# Interface edits in a minibinder against a GIY-YIG nuclease family protein

The starting design is a 77-residue minibinder whose three helices all rest against the target, a GIY-YIG nuclease family protein from Oscillospiraceae. All structures here are predicted, and the binding outcomes are computed from them rather than measured.

Starting design: SEELEILYEYAREKLEYYMGVFERLKNRYPGKPEFGRHYDFLEKVYDNINDYTPDELFALLNGVKLSIEEIEEELAQ

Target: MDVKTRKKEILKEYKERAITGGAYVITNKVTGKMLLMCETDLKGSQNRFNFMSMTGSCFNSKLQKDWNEFGARSFTFTILEELEMKETQNIVEFKEDLKILEELWREKLGEDKLY

Binder helix 1 lies along the target's N-terminal helix, with I6, L7 and Y10 against the stretch from target K7 to K15. Helix 2 covers a largely nonpolar patch formed by target F51, M54, T55 and the loop residue F59. Helix 3 spans both regions, running from target Y14 past N47 and R48 to N60 and S61.

Each mutant is made from, and compared with, the current lead, meaning the best design so far. Edits always refer to binder residues.

## 1. D55→L + V64→M

The predicted effect of this pair is negative. In the starting design, binder D55 hydrogen-bonds to target Y14, and binder V64 touches target F51. The mutant cannot be placed reliably on the target, so its contacts are unknown, and neither edit can be singled out.

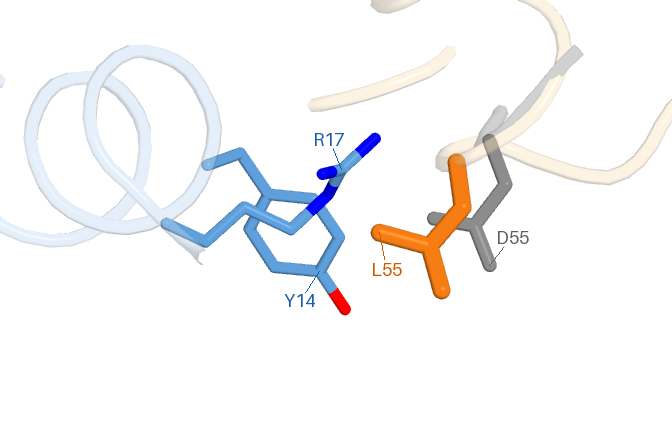
D55→L near target Y14 and R17, with the old side chain gray, the new one orange and target residues blue. In every panel, a dashed line is a polar contact in that particular model; some don't hold up in repeat predictions, and the text doesn't count them.

## 2. H38→Y

With H38→Y, the modelled interaction gets much stronger. In helix 2, histidine lies against target F51, T55 and F59; tyrosine retains F51 and T55, while binder E74 loses contacts with target S61. The larger ring may suit this nonpolar patch better, although the contacts do not explain so large a gain. This mutant becomes the current lead.

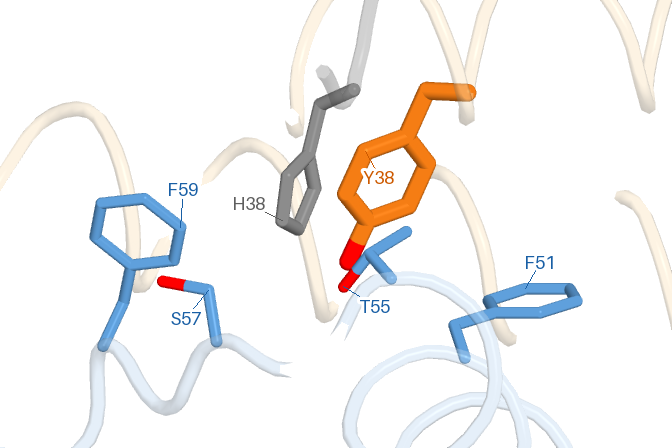
H38→Y beside target F51, T55, S57 and F59.

## 3. E70→Q

E70→Q is predicted to be strongly damaging. Glutamine stays against target F59 and N60 but lacks the glutamate's hydrogen bond to N60. Losing that bond, along with a negative charge near target R48, may loosen this end of helix 3. The edit is dropped.

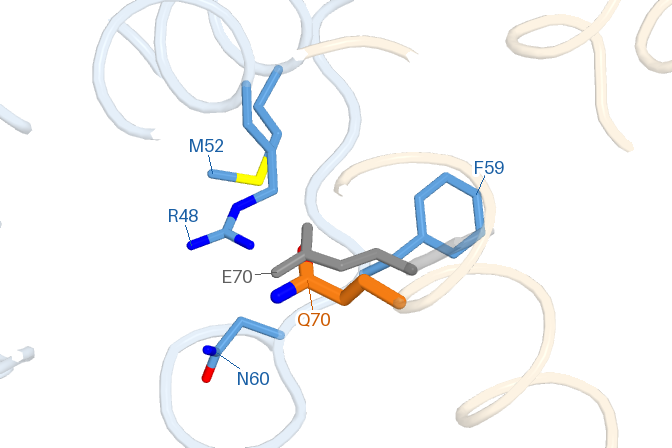
E70→Q with target R48, M52, F59 and N60.

## 4. I71→M

The modelled interaction gets weaker with I71→M. Both side chains reach from helix 3 to target F59, so the contacts offer no explanation. Branched isoleucine may support the ring more firmly than flexible methionine, and it is retained.

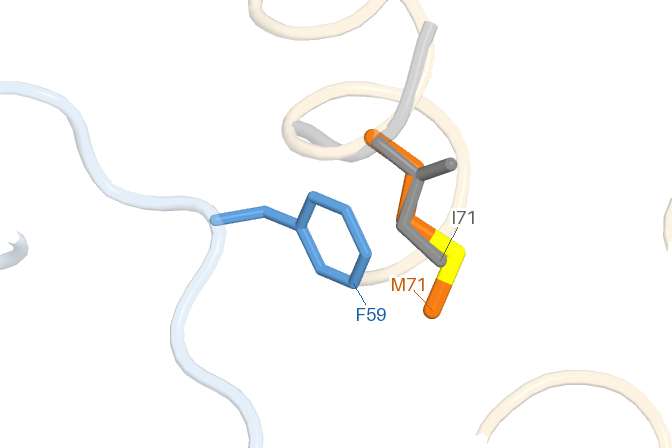
I71→M next to target F59.

## 5. S67→L

S67→L is predicted to be highly advantageous. The small serine in helix 3 only grazes target R48 and F51, whereas leucine settles against both and reaches F59, probably filling a hydrophobic gap. Binder Y38 also gains contact with target M54 and a hydrogen bond to the backbone of target F51. The current lead now carries Y38 and L67.

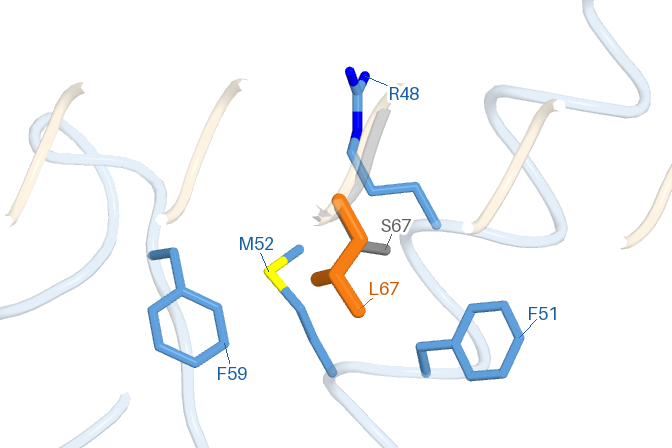
S67→L among target R48, F51, M52 and F59.

## 6. V64→F

For V64→F, the predicted effect is strongly negative. Either residue touches target F51 from helix 3, but in the mutant binder Y38 parts from target M54 and F59, and binder E74 loses its hydrogen bond to target Q64. The bulky ring seems to disturb the surrounding fit, and valine stays.

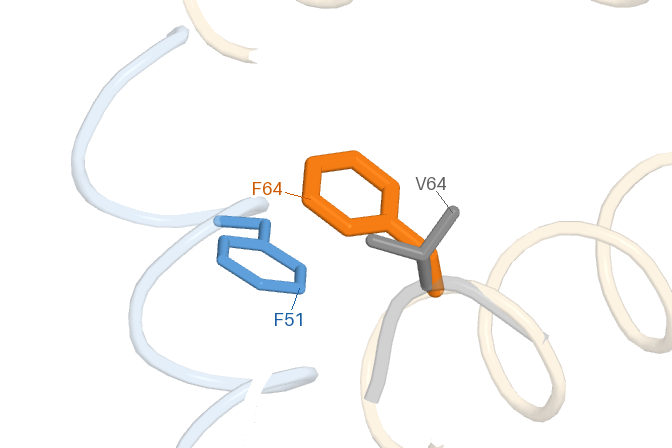
V64→F against target F51.

## 7. E9→D + R37→M

Together, these edits are predicted to be tolerated. In helix 1, the shorter aspartate gives up the salt bridge to target K7. In helix 2, methionine still touches target T55 but lacks the arginine's hydrogen bond to the backbone of target M54. These polar links appear dispensable, but with no gain the current lead stands.

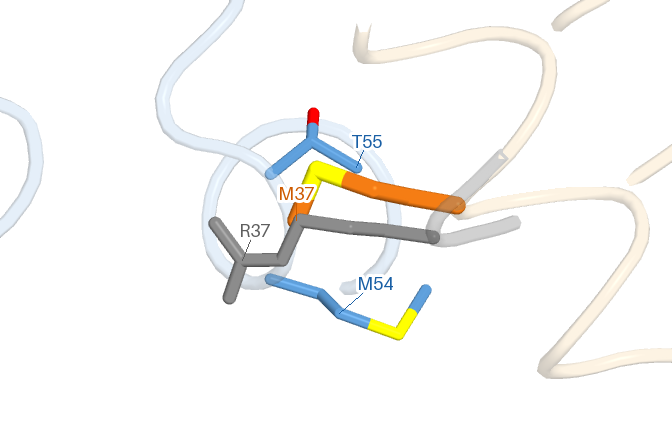
R37→M beside target M54 and T55.

## 8. E2→D

The predicted effect of E2→D is neutral. Glutamate forms a salt bridge with target R6, while aspartate finds no lasting partner. An ion pair at the tip of helix 1 probably contributes little, as water competes for both charges. The edit is not kept.

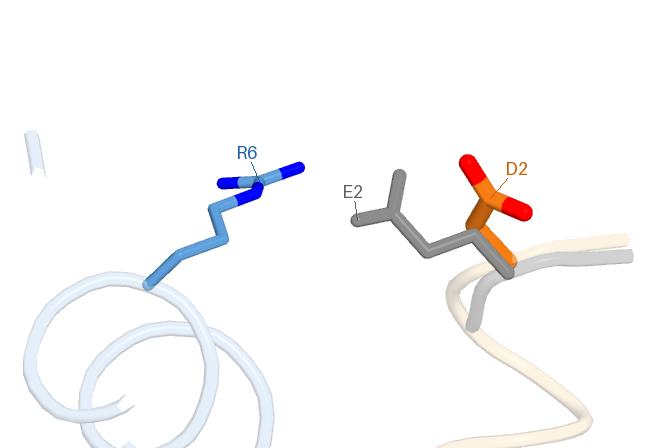
E2→D near target R6.

## 9. F41→A

F41→A leaves the modelled interaction about as strong as before. Phenylalanine in helix 2 meets target F51 and M54; alanine meets F51 and T55. Neighboring contacts rearrange, with binder Y38 gaining a hydrogen bond to the backbone of target S57, which may help offset the missing ring. The current lead keeps F41.

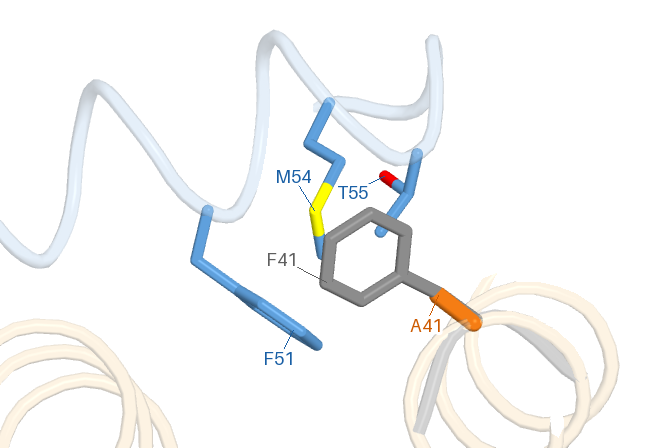
F41→A with target F51, M54 and T55, the old binder overlaid on the new pose.

## 10. E9→R

The charge reversal E9→R is predicted to be tolerated. The salt bridge to target K7 disappears, and arginine makes no stable contact in its place. As in mutant 7, this bridge seems to matter little. The current lead is unchanged.

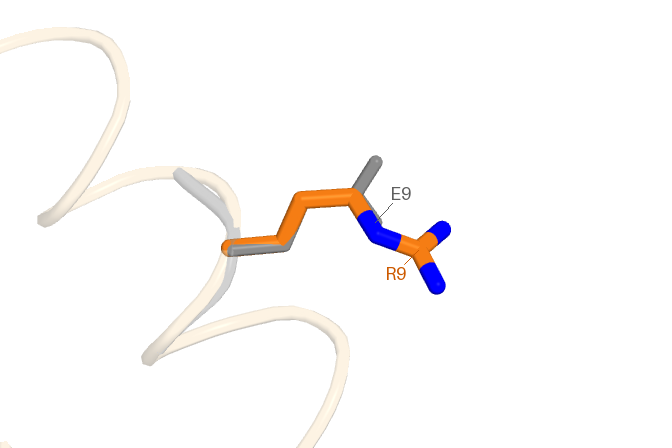
E9→R, with the old binder overlaid on the new pose and no target residue close enough to draw.

## 11. F41→Y

The modelled interaction gets much weaker with F41→Y. Tyrosine keeps target F51 and M54 and adds T55, but binder E34, R37 and Y38 lose contact with target F59, T55 and M54, respectively. Since alanine is tolerated here, the likely problem is accommodating an extra polar hydroxyl. The mutant is set aside.

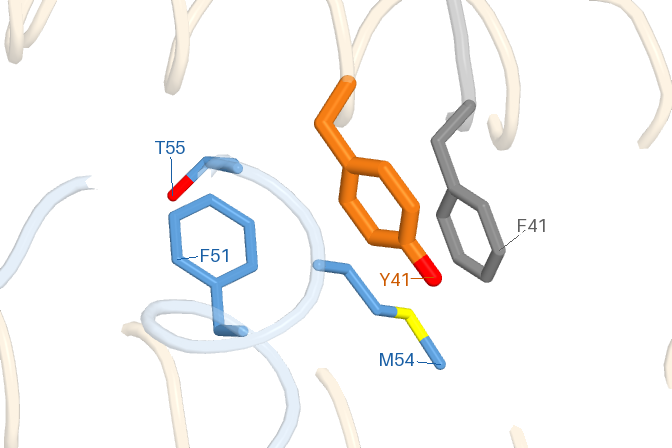
F41→Y beside target F51, M54 and T55.

## 12. G63→M

G63→M is predicted to be severely damaging. Glycine in helix 3 lightly brushes target G44, N47, R48 and F51. Methionine presses against target R48 and F51, while binder E34 loses contact with target T55, S57 and F59. A long side chain at this close approach may shift the binder on the surface, and glycine is retained.

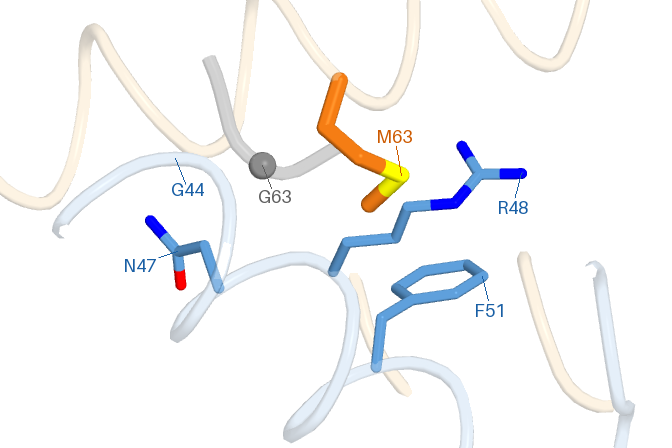
G63→M among target G44, N47, R48 and F51.

## 13. F58→L

F58→L has a neutral predicted effect. Phenylalanine, early in helix 3, rests on target Y14 and K15. Leucine loses K15 but stays on Y14, with a backbone hydrogen bond to it. Other binder contacts with target Y14 are both gained and lost, perhaps balancing out. The edit is not carried forward.

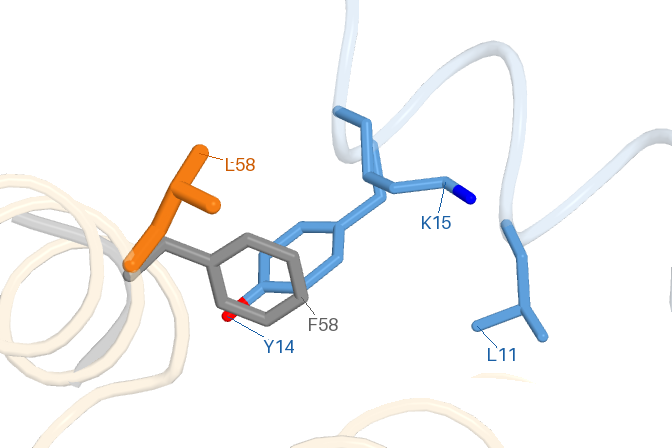
F58→L with target L11, Y14 and K15.

## 14. N62→D + E70→Q

The predicted effect of these helix 3 edits is positive. Binder N62 hydrogen-bonds to target D41; aspartate instead forms a salt bridge with target R17 and a hydrogen bond to N47, despite the like charge of D41 nearby. Binder Q70 trades the glutamate's salt bridge with target R48 and hydrogen bond to N60 for hydrogen bonds to R48 and the F59 backbone.

Because E70→Q alone is strongly damaging in mutant 3, binder D62 may supply the benefit. However, that mutant lacks L67, and N62→D is never tested alone, so the credit belongs to the pair. Both edits enter the current lead.

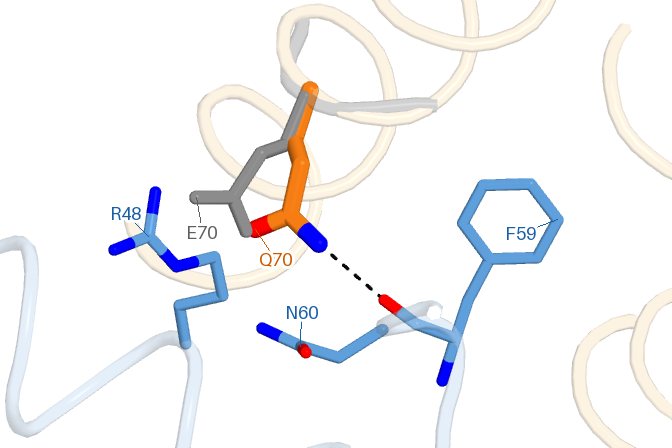
E70→Q with target R48, F59 and N60, the old binder overlaid on the new pose.

## 15. E3→K

E3→K is predicted to be tolerated. Lysine preserves the glutamate's contact with target I10, reaches Y14 and forms a salt bridge with E13. These additions near the start of helix 1 may be too exposed to help, and the edit is not adopted.

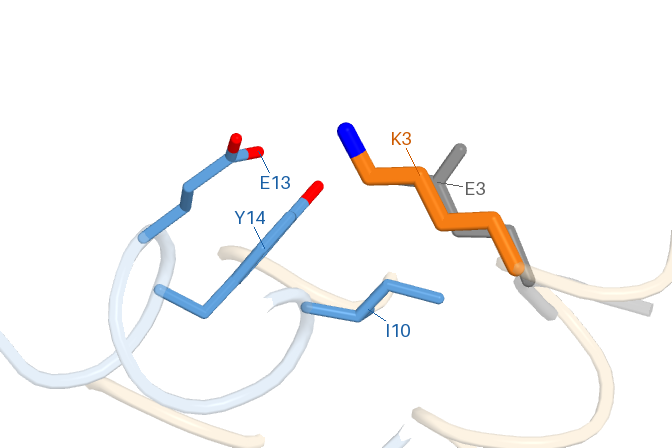
E3→K near target I10, E13 and Y14.

## 16. A59→N

The modelled interaction is essentially unchanged by A59→N. Alanine in helix 3 scarcely reaches target N47, while asparagine makes fuller contact. The cost of partly burying an amide may cancel any benefit. Alanine remains.

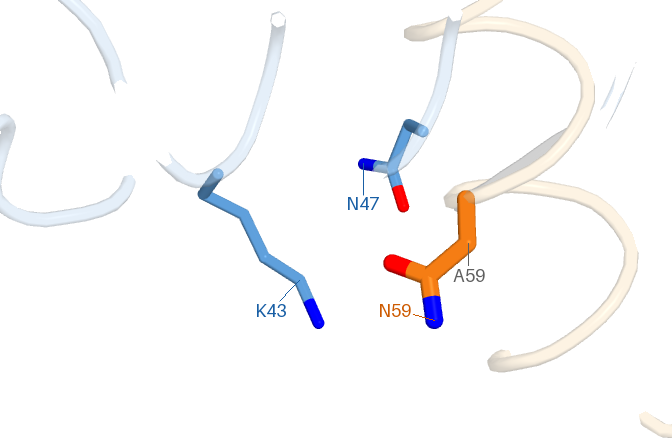
A59→N beside target K43 and N47.

## 17. E74→Q

For E74→Q, the predicted effect is neutral. Both residues lie against target F59 near the end of helix 3, suggesting that this contact does not need the charge. The current lead keeps glutamate.

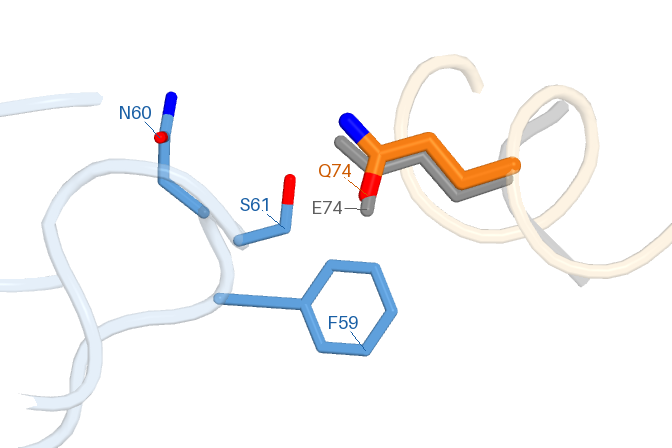
E74→Q with target F59, N60 and S61.

## 18. E34→Q

E34→Q is predicted to be tolerated. Like glutamate, glutamine in helix 2 touches target S57 and hydrogen-bonds to Q64. It adds contact with target F59 and a hydrogen bond to the C58 backbone, which may merely replace bonding to water. The edit is not kept.

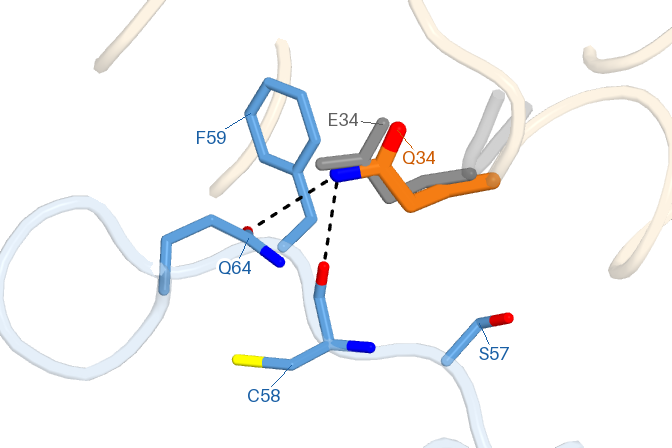
E34→Q among target S57, C58, F59 and Q64.

## What the target wants from a binder

The best design overall is mutant 14, carrying H38→Y + N62→D + S67→L + E70→Q. Its modelled interaction is much stronger than that of the starting design, and its interface is confidently predicted.

Final design: SEELEILYEYAREKLEYYMGVFERLKNRYPGKPEFGRYYDFLEKVYDNINDYTPDELFALLDGVKLLIEQIEEELAQ

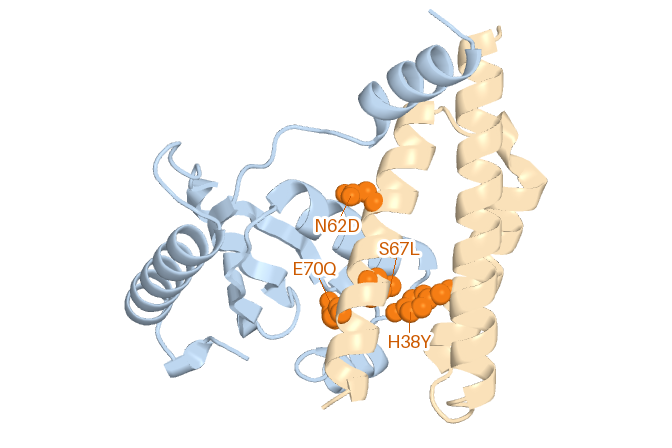
The final complex, with the target pale blue, the binder pale orange and side chains that differ from the start as orange spheres.

The predictions chiefly favor well-fitted coverage of the surface around target R48, F51, T55 and F59, with an aromatic tyrosine at binder position 38, a hydrophobic leucine at 67 and a branched isoleucine at 71. Alongside these, they favor binder D62 and Q70 as a pair, offering an acid to target R17 and an amide to target R48 and the F59 backbone.

Extra bulk elsewhere around target F51 is disfavored: the binder does better in the models without methionine at 63, phenylalanine at 64 or tyrosine at 41. The edits tested at binder positions 2, 3, 9, 34, 37, 58, 59 and 74 change little, so the predictions reward a close fit at the central patch more than additional polar contacts around its edge.